The site on this Micromonospora septum formation-related domain-containing protein posed a mixed chemical problem. Exposed backbone groups and charged side chains lay among small nonpolar patches, so a binder had to cover the nonpolar surface while replacing the hydrogen bonds that buried polar groups would otherwise make with water.

Target sequence: MLPGCAAGDVRLPAGAHCASELECYGPVRLRRDRAEATRVPCDGRHTWETYAEGDLPAALAGAGHGAVVADPAIQQVCNLSTFRLASGMPQATGWNLEVLPPAGTELDRTYRCLAGRGVDALAVPTLTGR

Starting minibinder, 88 residues: MRLSDAEVRRYLEAYRRPDNPPADFTEGDEEKVNALAFVASLGQYGEDGENPFENPEIMRYVARKRRQNFPLTLDDLRRLYRAWRAQQ

All structures and binding effects described here were model predictions, and none was an experimental finding. Each design was made from the best design so far and compared with it. Residues belong to the binder unless identified as the target's.

Put simply, N34→H made the binder stick less tightly in the prediction. In helix 2, N34 had hydrogen-bonded to the backbone of target A92, G94 and W95. Histidine kept only the bond to target W95 and rested against target L80 and A92, while nearby E30 lost its bonds to the target backbone. The compact amide probably suited this loop better than a ring.

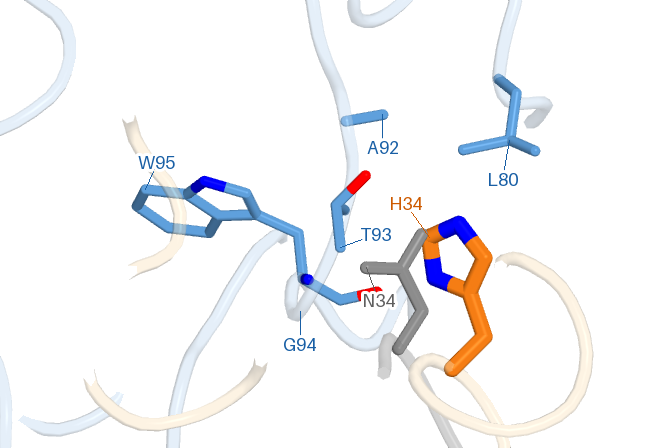
N34→H, with the old side chain in gray, the new one in orange, and target L80 and A92 to W95 in blue. Each close-up shows one of several predicted models, with close polar atoms joined by dashes; the text counts only contacts that most of the models share.

After P18→G, the binder was predicted to hold on far more loosely than the starting design. This loop proline had lain against target R117, and the variant could not be placed reliably on the target. Glycine may have made the loop too flexible in this particular sequence, but there were no contacts to confirm it.

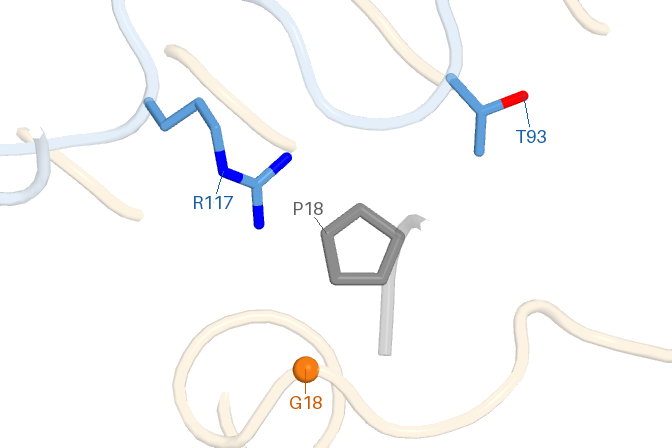
P18→G laid onto the earlier design's pose, near target T93 and R117.

E30→A left the modelled hold about as it was. In helix 2, E30 had formed a salt bridge with target R84 and hydrogen bonds with target A92 and T93, whereas alanine only grazed that threonine. Those polar contacts may have done little more than repay the cost of shedding water. The mutation was not kept.

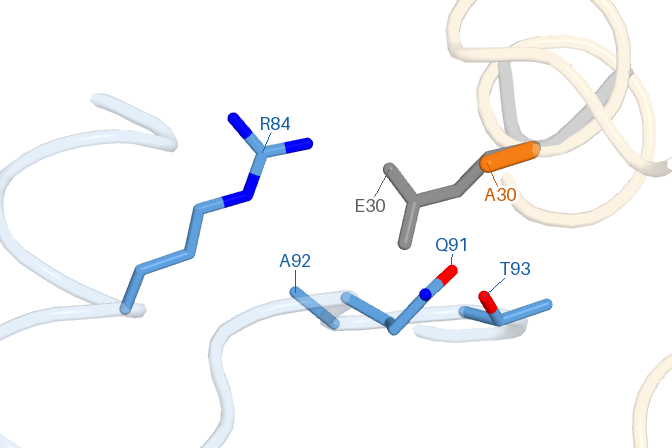
E30→A beside target R84, Q91, A92 and T93.

According to the prediction, F38→L, Y61→T and F70→K made the binder far worse at holding the target, with no dependable bound arrangement. F38 had touched target N96, which F70 only brushed. Y61, in helix 3, had met target L30 and H65 and hydrogen-bonded to target E98. Threonine was probably too short to do the same, though its share of the loss was not isolated.

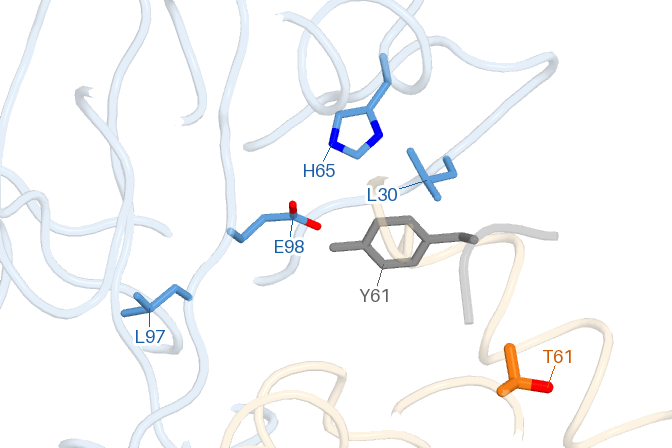
Y61→T laid onto the earlier design's pose, near target L30, H65, L97 and E98.

The computed grip of the variant with D19→G, E31→Q and P71→G tightened, and it became the best design so far. Neither the two loop positions nor position 31 in helix 2 touched the target consistently, before or after, and Y61 lost its contact with target L30. The contacts did not explain the gain.

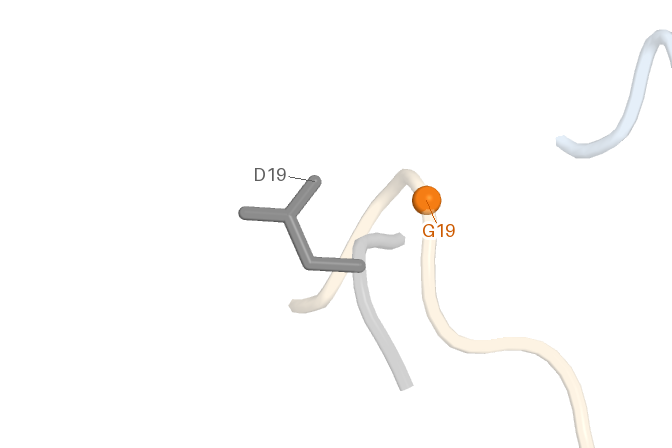
D19→G, with no target residue close enough to be drawn.

Put simply, P18→G, E27→P and W84→Y left the binder sticking much as before in the model, and they were not kept. Positions 27 and 84 had no lasting target contact. G18 only skimmed target R117, N20 reached target Q91, and E30 lost its bonds to the target backbone. Since P18→G alone had been so costly, the need for proline apparently depended on the surrounding sequence.

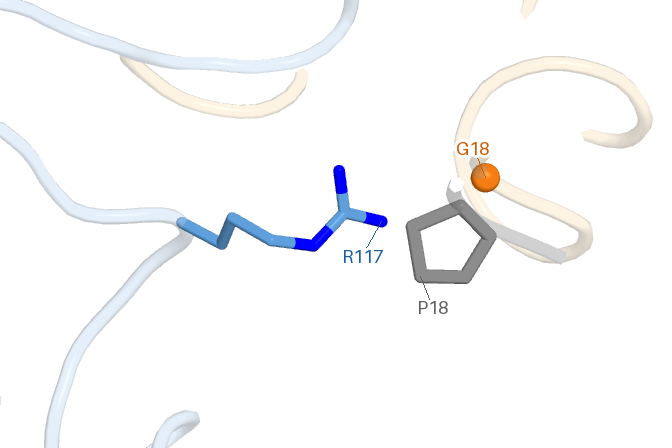
P18→G beside target R117.

After E30→D, V33→L and F38→H, all in helix 2, the binder was predicted to hold on far more loosely than the best design so far. The shorter D30 kept a hydrogen bond to target T93 but lost the salt bridge and backbone bonds. L33 still met target T93, and H38 added a bond to target N96. Because alanine had been tolerated at position 30, the missing salt bridge seemed an insufficient explanation.

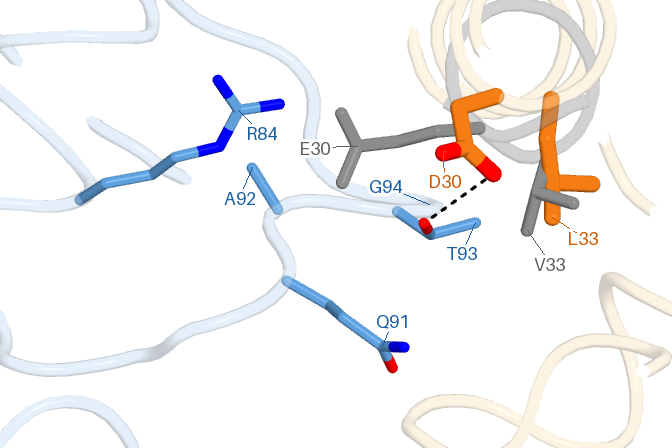
E30→D and V33→L beside target R84 and Q91 to G94.

Q68→N left the predicted hold essentially unchanged and was not carried forward. Q68, in helix 3, had only just reached target Q75, and the shorter asparagine found no regular partner. There was probably little to lose.

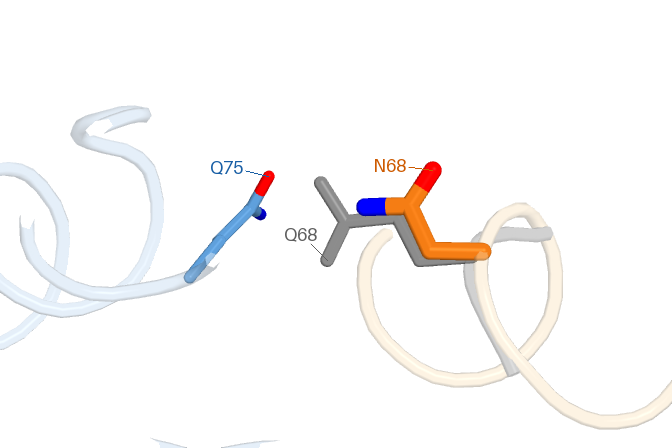
Q68→N near target Q75.

According to the prediction, S41→T made the binder better at holding the target, and it was kept. Like serine, threonine at this helix 2 position lay against target W48 and hydrogen-bonded to target N96, but it also reached target G118. Its added methyl group plausibly filled a small gap. Elsewhere, Y61 regained target L30 and N34 lost its bond to target A92.

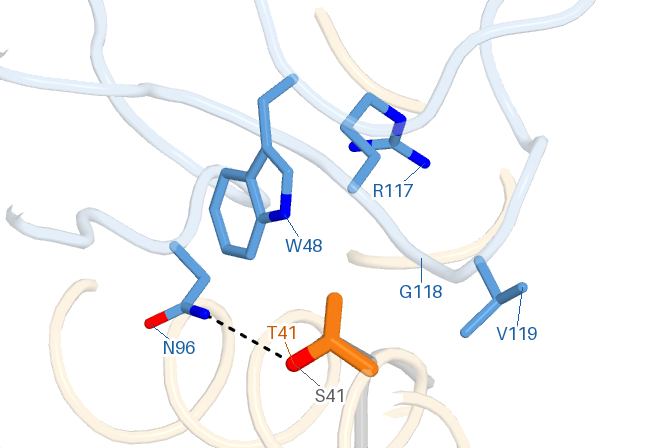
S41→T among target W48, N96 and R117 to V119.

The modelled grip of the variant with Y15→T, Y45→W and E57→Q loosened sharply, and its placement became uncertain. Y15 had bonded to target R117, and E57 to the backbone of target R32 and D33. Y45 had covered target V28 and L30 while bonding to target E98. Tryptophan, bulkier and lacking the hydroxyl, may have fitted poorly, but any of the three mutations could have been responsible.

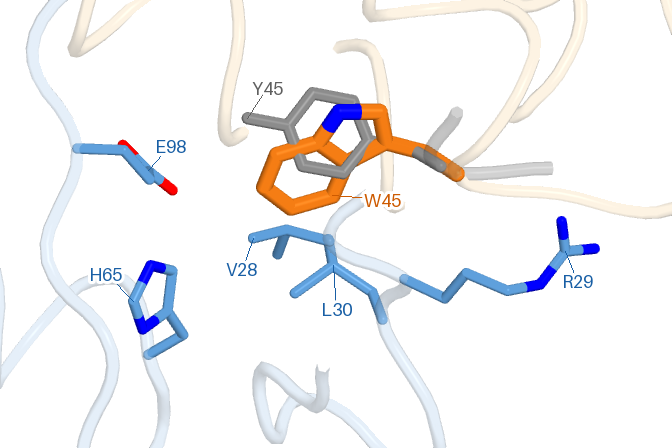
Y45→W near target V28 to L30, H65 and E98.

Put simply, G19→A, A40→S and R64→E made the binder stick far less tightly in the model. A40, in helix 2, had shared a backbone-to-backbone hydrogen bond with target V119. Serine lost it and only brushed target R117 and G118. A19 gave up a faint contact with target Q91, and E64 settled against target A70. The lost backbone bond was a plausible cause, though it was not tested alone.

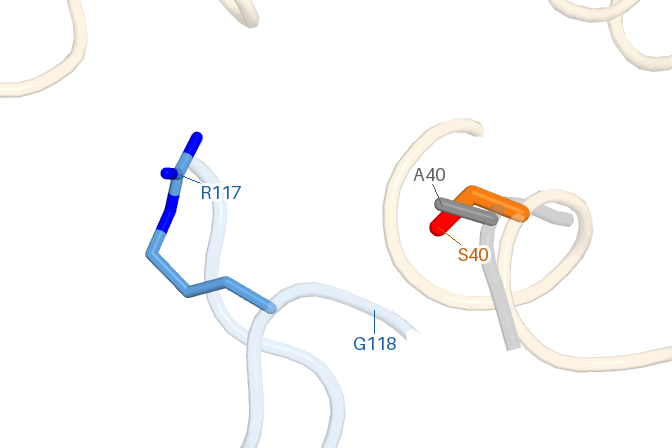
A40→S beside target R117 and G118.

After R17→E, Q44→V and R66→L, the binder was predicted to hold on more tightly, and all three were carried forward. Only position 44, in helix 2, consistently touched the target. Valine gave up glutamine's hydrogen bonds to target V28 and W48, kept the backbone bond to target R29, and nestled against target P27 and V119. G46 gained a backbone bond to target R31, while T41 lost its bond to target N96. A compact nonpolar group may have suited this patch, although removing two arginines could also have helped near an arginine-rich site.

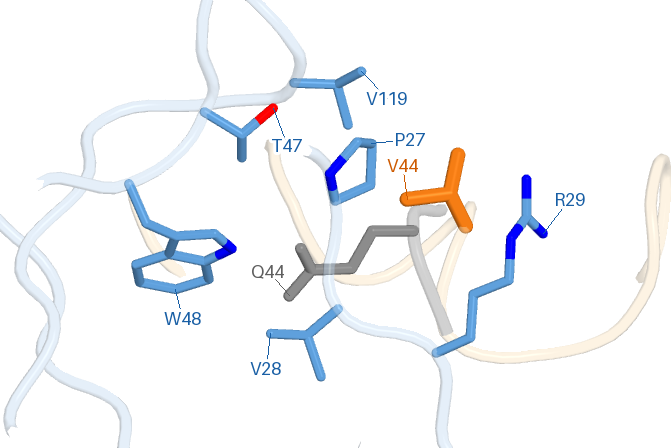
Q44→V among target P27, V28, R29, W48 and V119.

A37→V left the computed hold looser than that of the best design so far. In helix 2, alanine had fitted against target W95, N96 and R117. Valine traded target W95 for target G94, and Y15 lost its hydrogen bonds to target R117. Despite some new contacts elsewhere, the branched side chain probably crowded a close fit.

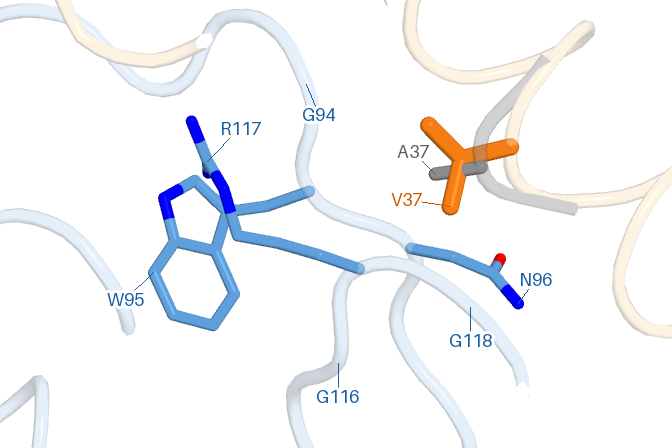
A37→V beside target G94 to N96 and G116 to G118.

According to the prediction, P21→I, A37→Q and E57→D made the binder far worse at holding the target, and no trustworthy complex emerged. The loop residue P21 had rested on target Q91 and T93, and E57 had reached target L30, R32 and D33 from helix 3. Crowding by glutamine at position 37 would agree with the valine result, but the other mutations may have contributed.

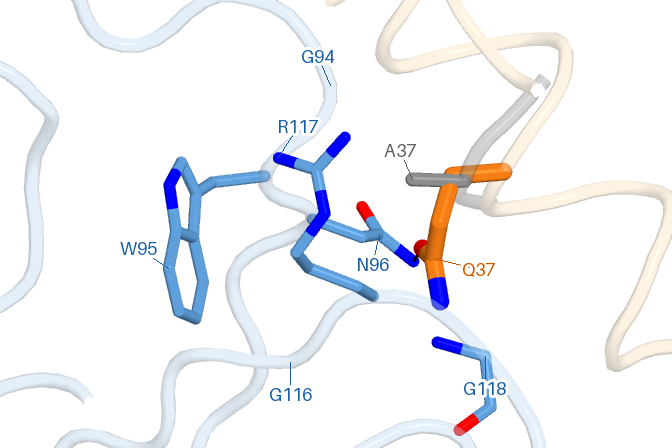
A37→Q beside target G94 to N96 and G116 to G118.

The predicted grip of the Y15→R variant loosened greatly. In helix 1, Y15 had hydrogen-bonded to target R117 through both its backbone and its side chain. Arginine kept only a side-chain bond, and P21 lost contact with target Q91. A positive charge beside the target's arginine may have added to the cost.

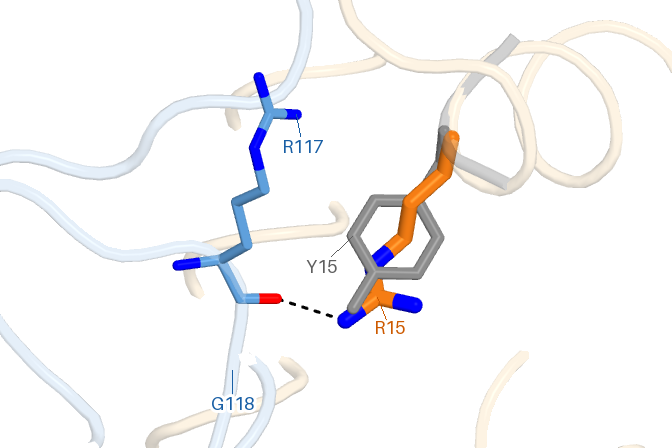
Y15→R near target R117 and G118.

Put simply, E30→V, K65→R and F70→R made the binder stick far less tightly in the prediction, with no well-defined position on the target. Valine could not supply E30's polar bonds, and F70 had only skimmed target N96. K65, in helix 3, had bonded to target N96 and the backbone of target L97, where arginine's broader tip may not have fitted. The effects could not be separated.

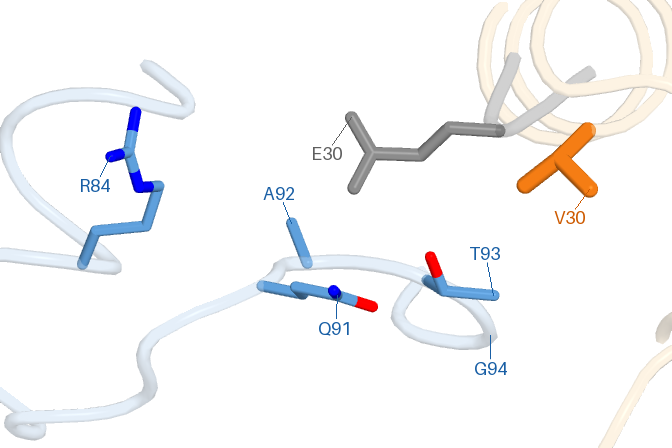
E30→V near target R84 and Q91 to G94.

After N20→R, T41→R and Y61→E, the binder was expected to hold on far more loosely, and it could not be placed with confidence. N20 had lacked a regular partner. Arginine was probably too large for T41's space against target W48 and G118, and glutamate put a negative charge where Y61 had bonded to target E98. Either could have accounted for the loss.

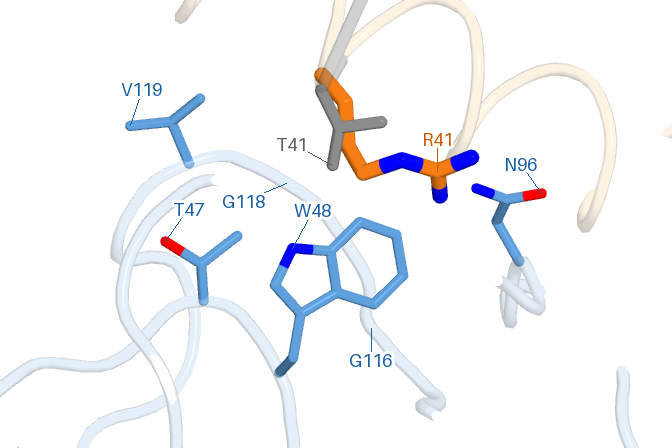
T41→R laid onto the earlier design's pose, near target W48, N96 and G118.

Y15→Q left the modelled hold far looser. Glutamine kept the backbone bond to target R117 but not the side-chain bond, and both N34 and A37 lost contact with target W95. As a neutral replacement also fared badly, charge alone could not explain this position, and tyrosine's shape and reach probably mattered.

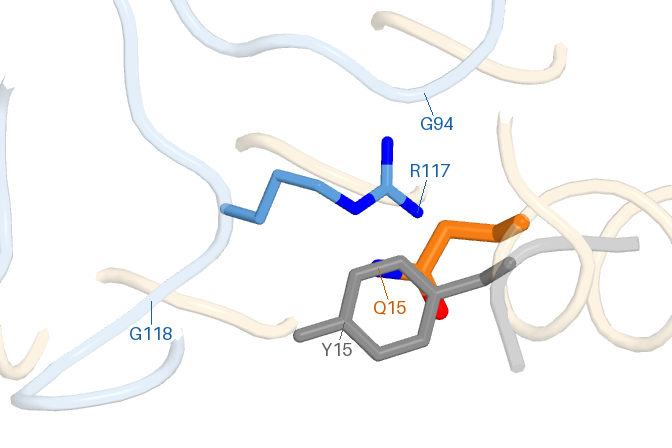
Y15→Q near target G94, R117 and G118.

The best design overall carried R17→E, D19→G, E31→Q, S41→T, Q44→V, R66→L and P71→G. It was predicted to hold the target far better than the starting design, through a confidently modelled interface.

Final sequence: MRLSDAEVRRYLEAYREPGNPPADFTEGDEQKVNALAFVATLGVYGEDGENPFENPEIMRYVARKLRQNFGLTLDDLRRLYRAWRAQQ

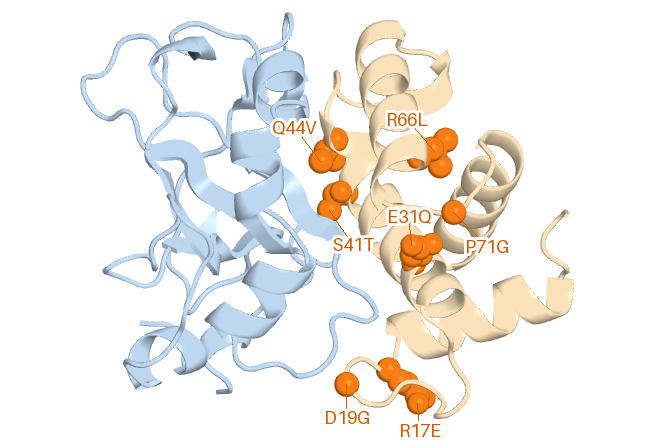
The final complex, with the target in pale blue, the binder in pale orange, and side chains that differ from the start as orange spheres.

The predictions favored a close-fitting helix 2 with modestly sized side chains: an amide at position 34 for the backbone of target G94 and W95, alanine at 37, and threonine at 41 against target W48 and G118. They also strongly favored tyrosine at 15, beside target R117. With support only from combined mutations, they favored alanine at 40, valine at 44, tyrosines at 45 and 61 bonding to target E98, and lysine at 65. Position 30 tolerated alanine despite glutamate's polar contacts, and position 68 tolerated shortening. The changes to avoid were histidine at 34, extra bulk at 37, a flexible polar replacement for Y15 and, in some sequences, glycine at 18. Less certainly, the predictions argued against a long charged residue at 41 or an acid facing target E98.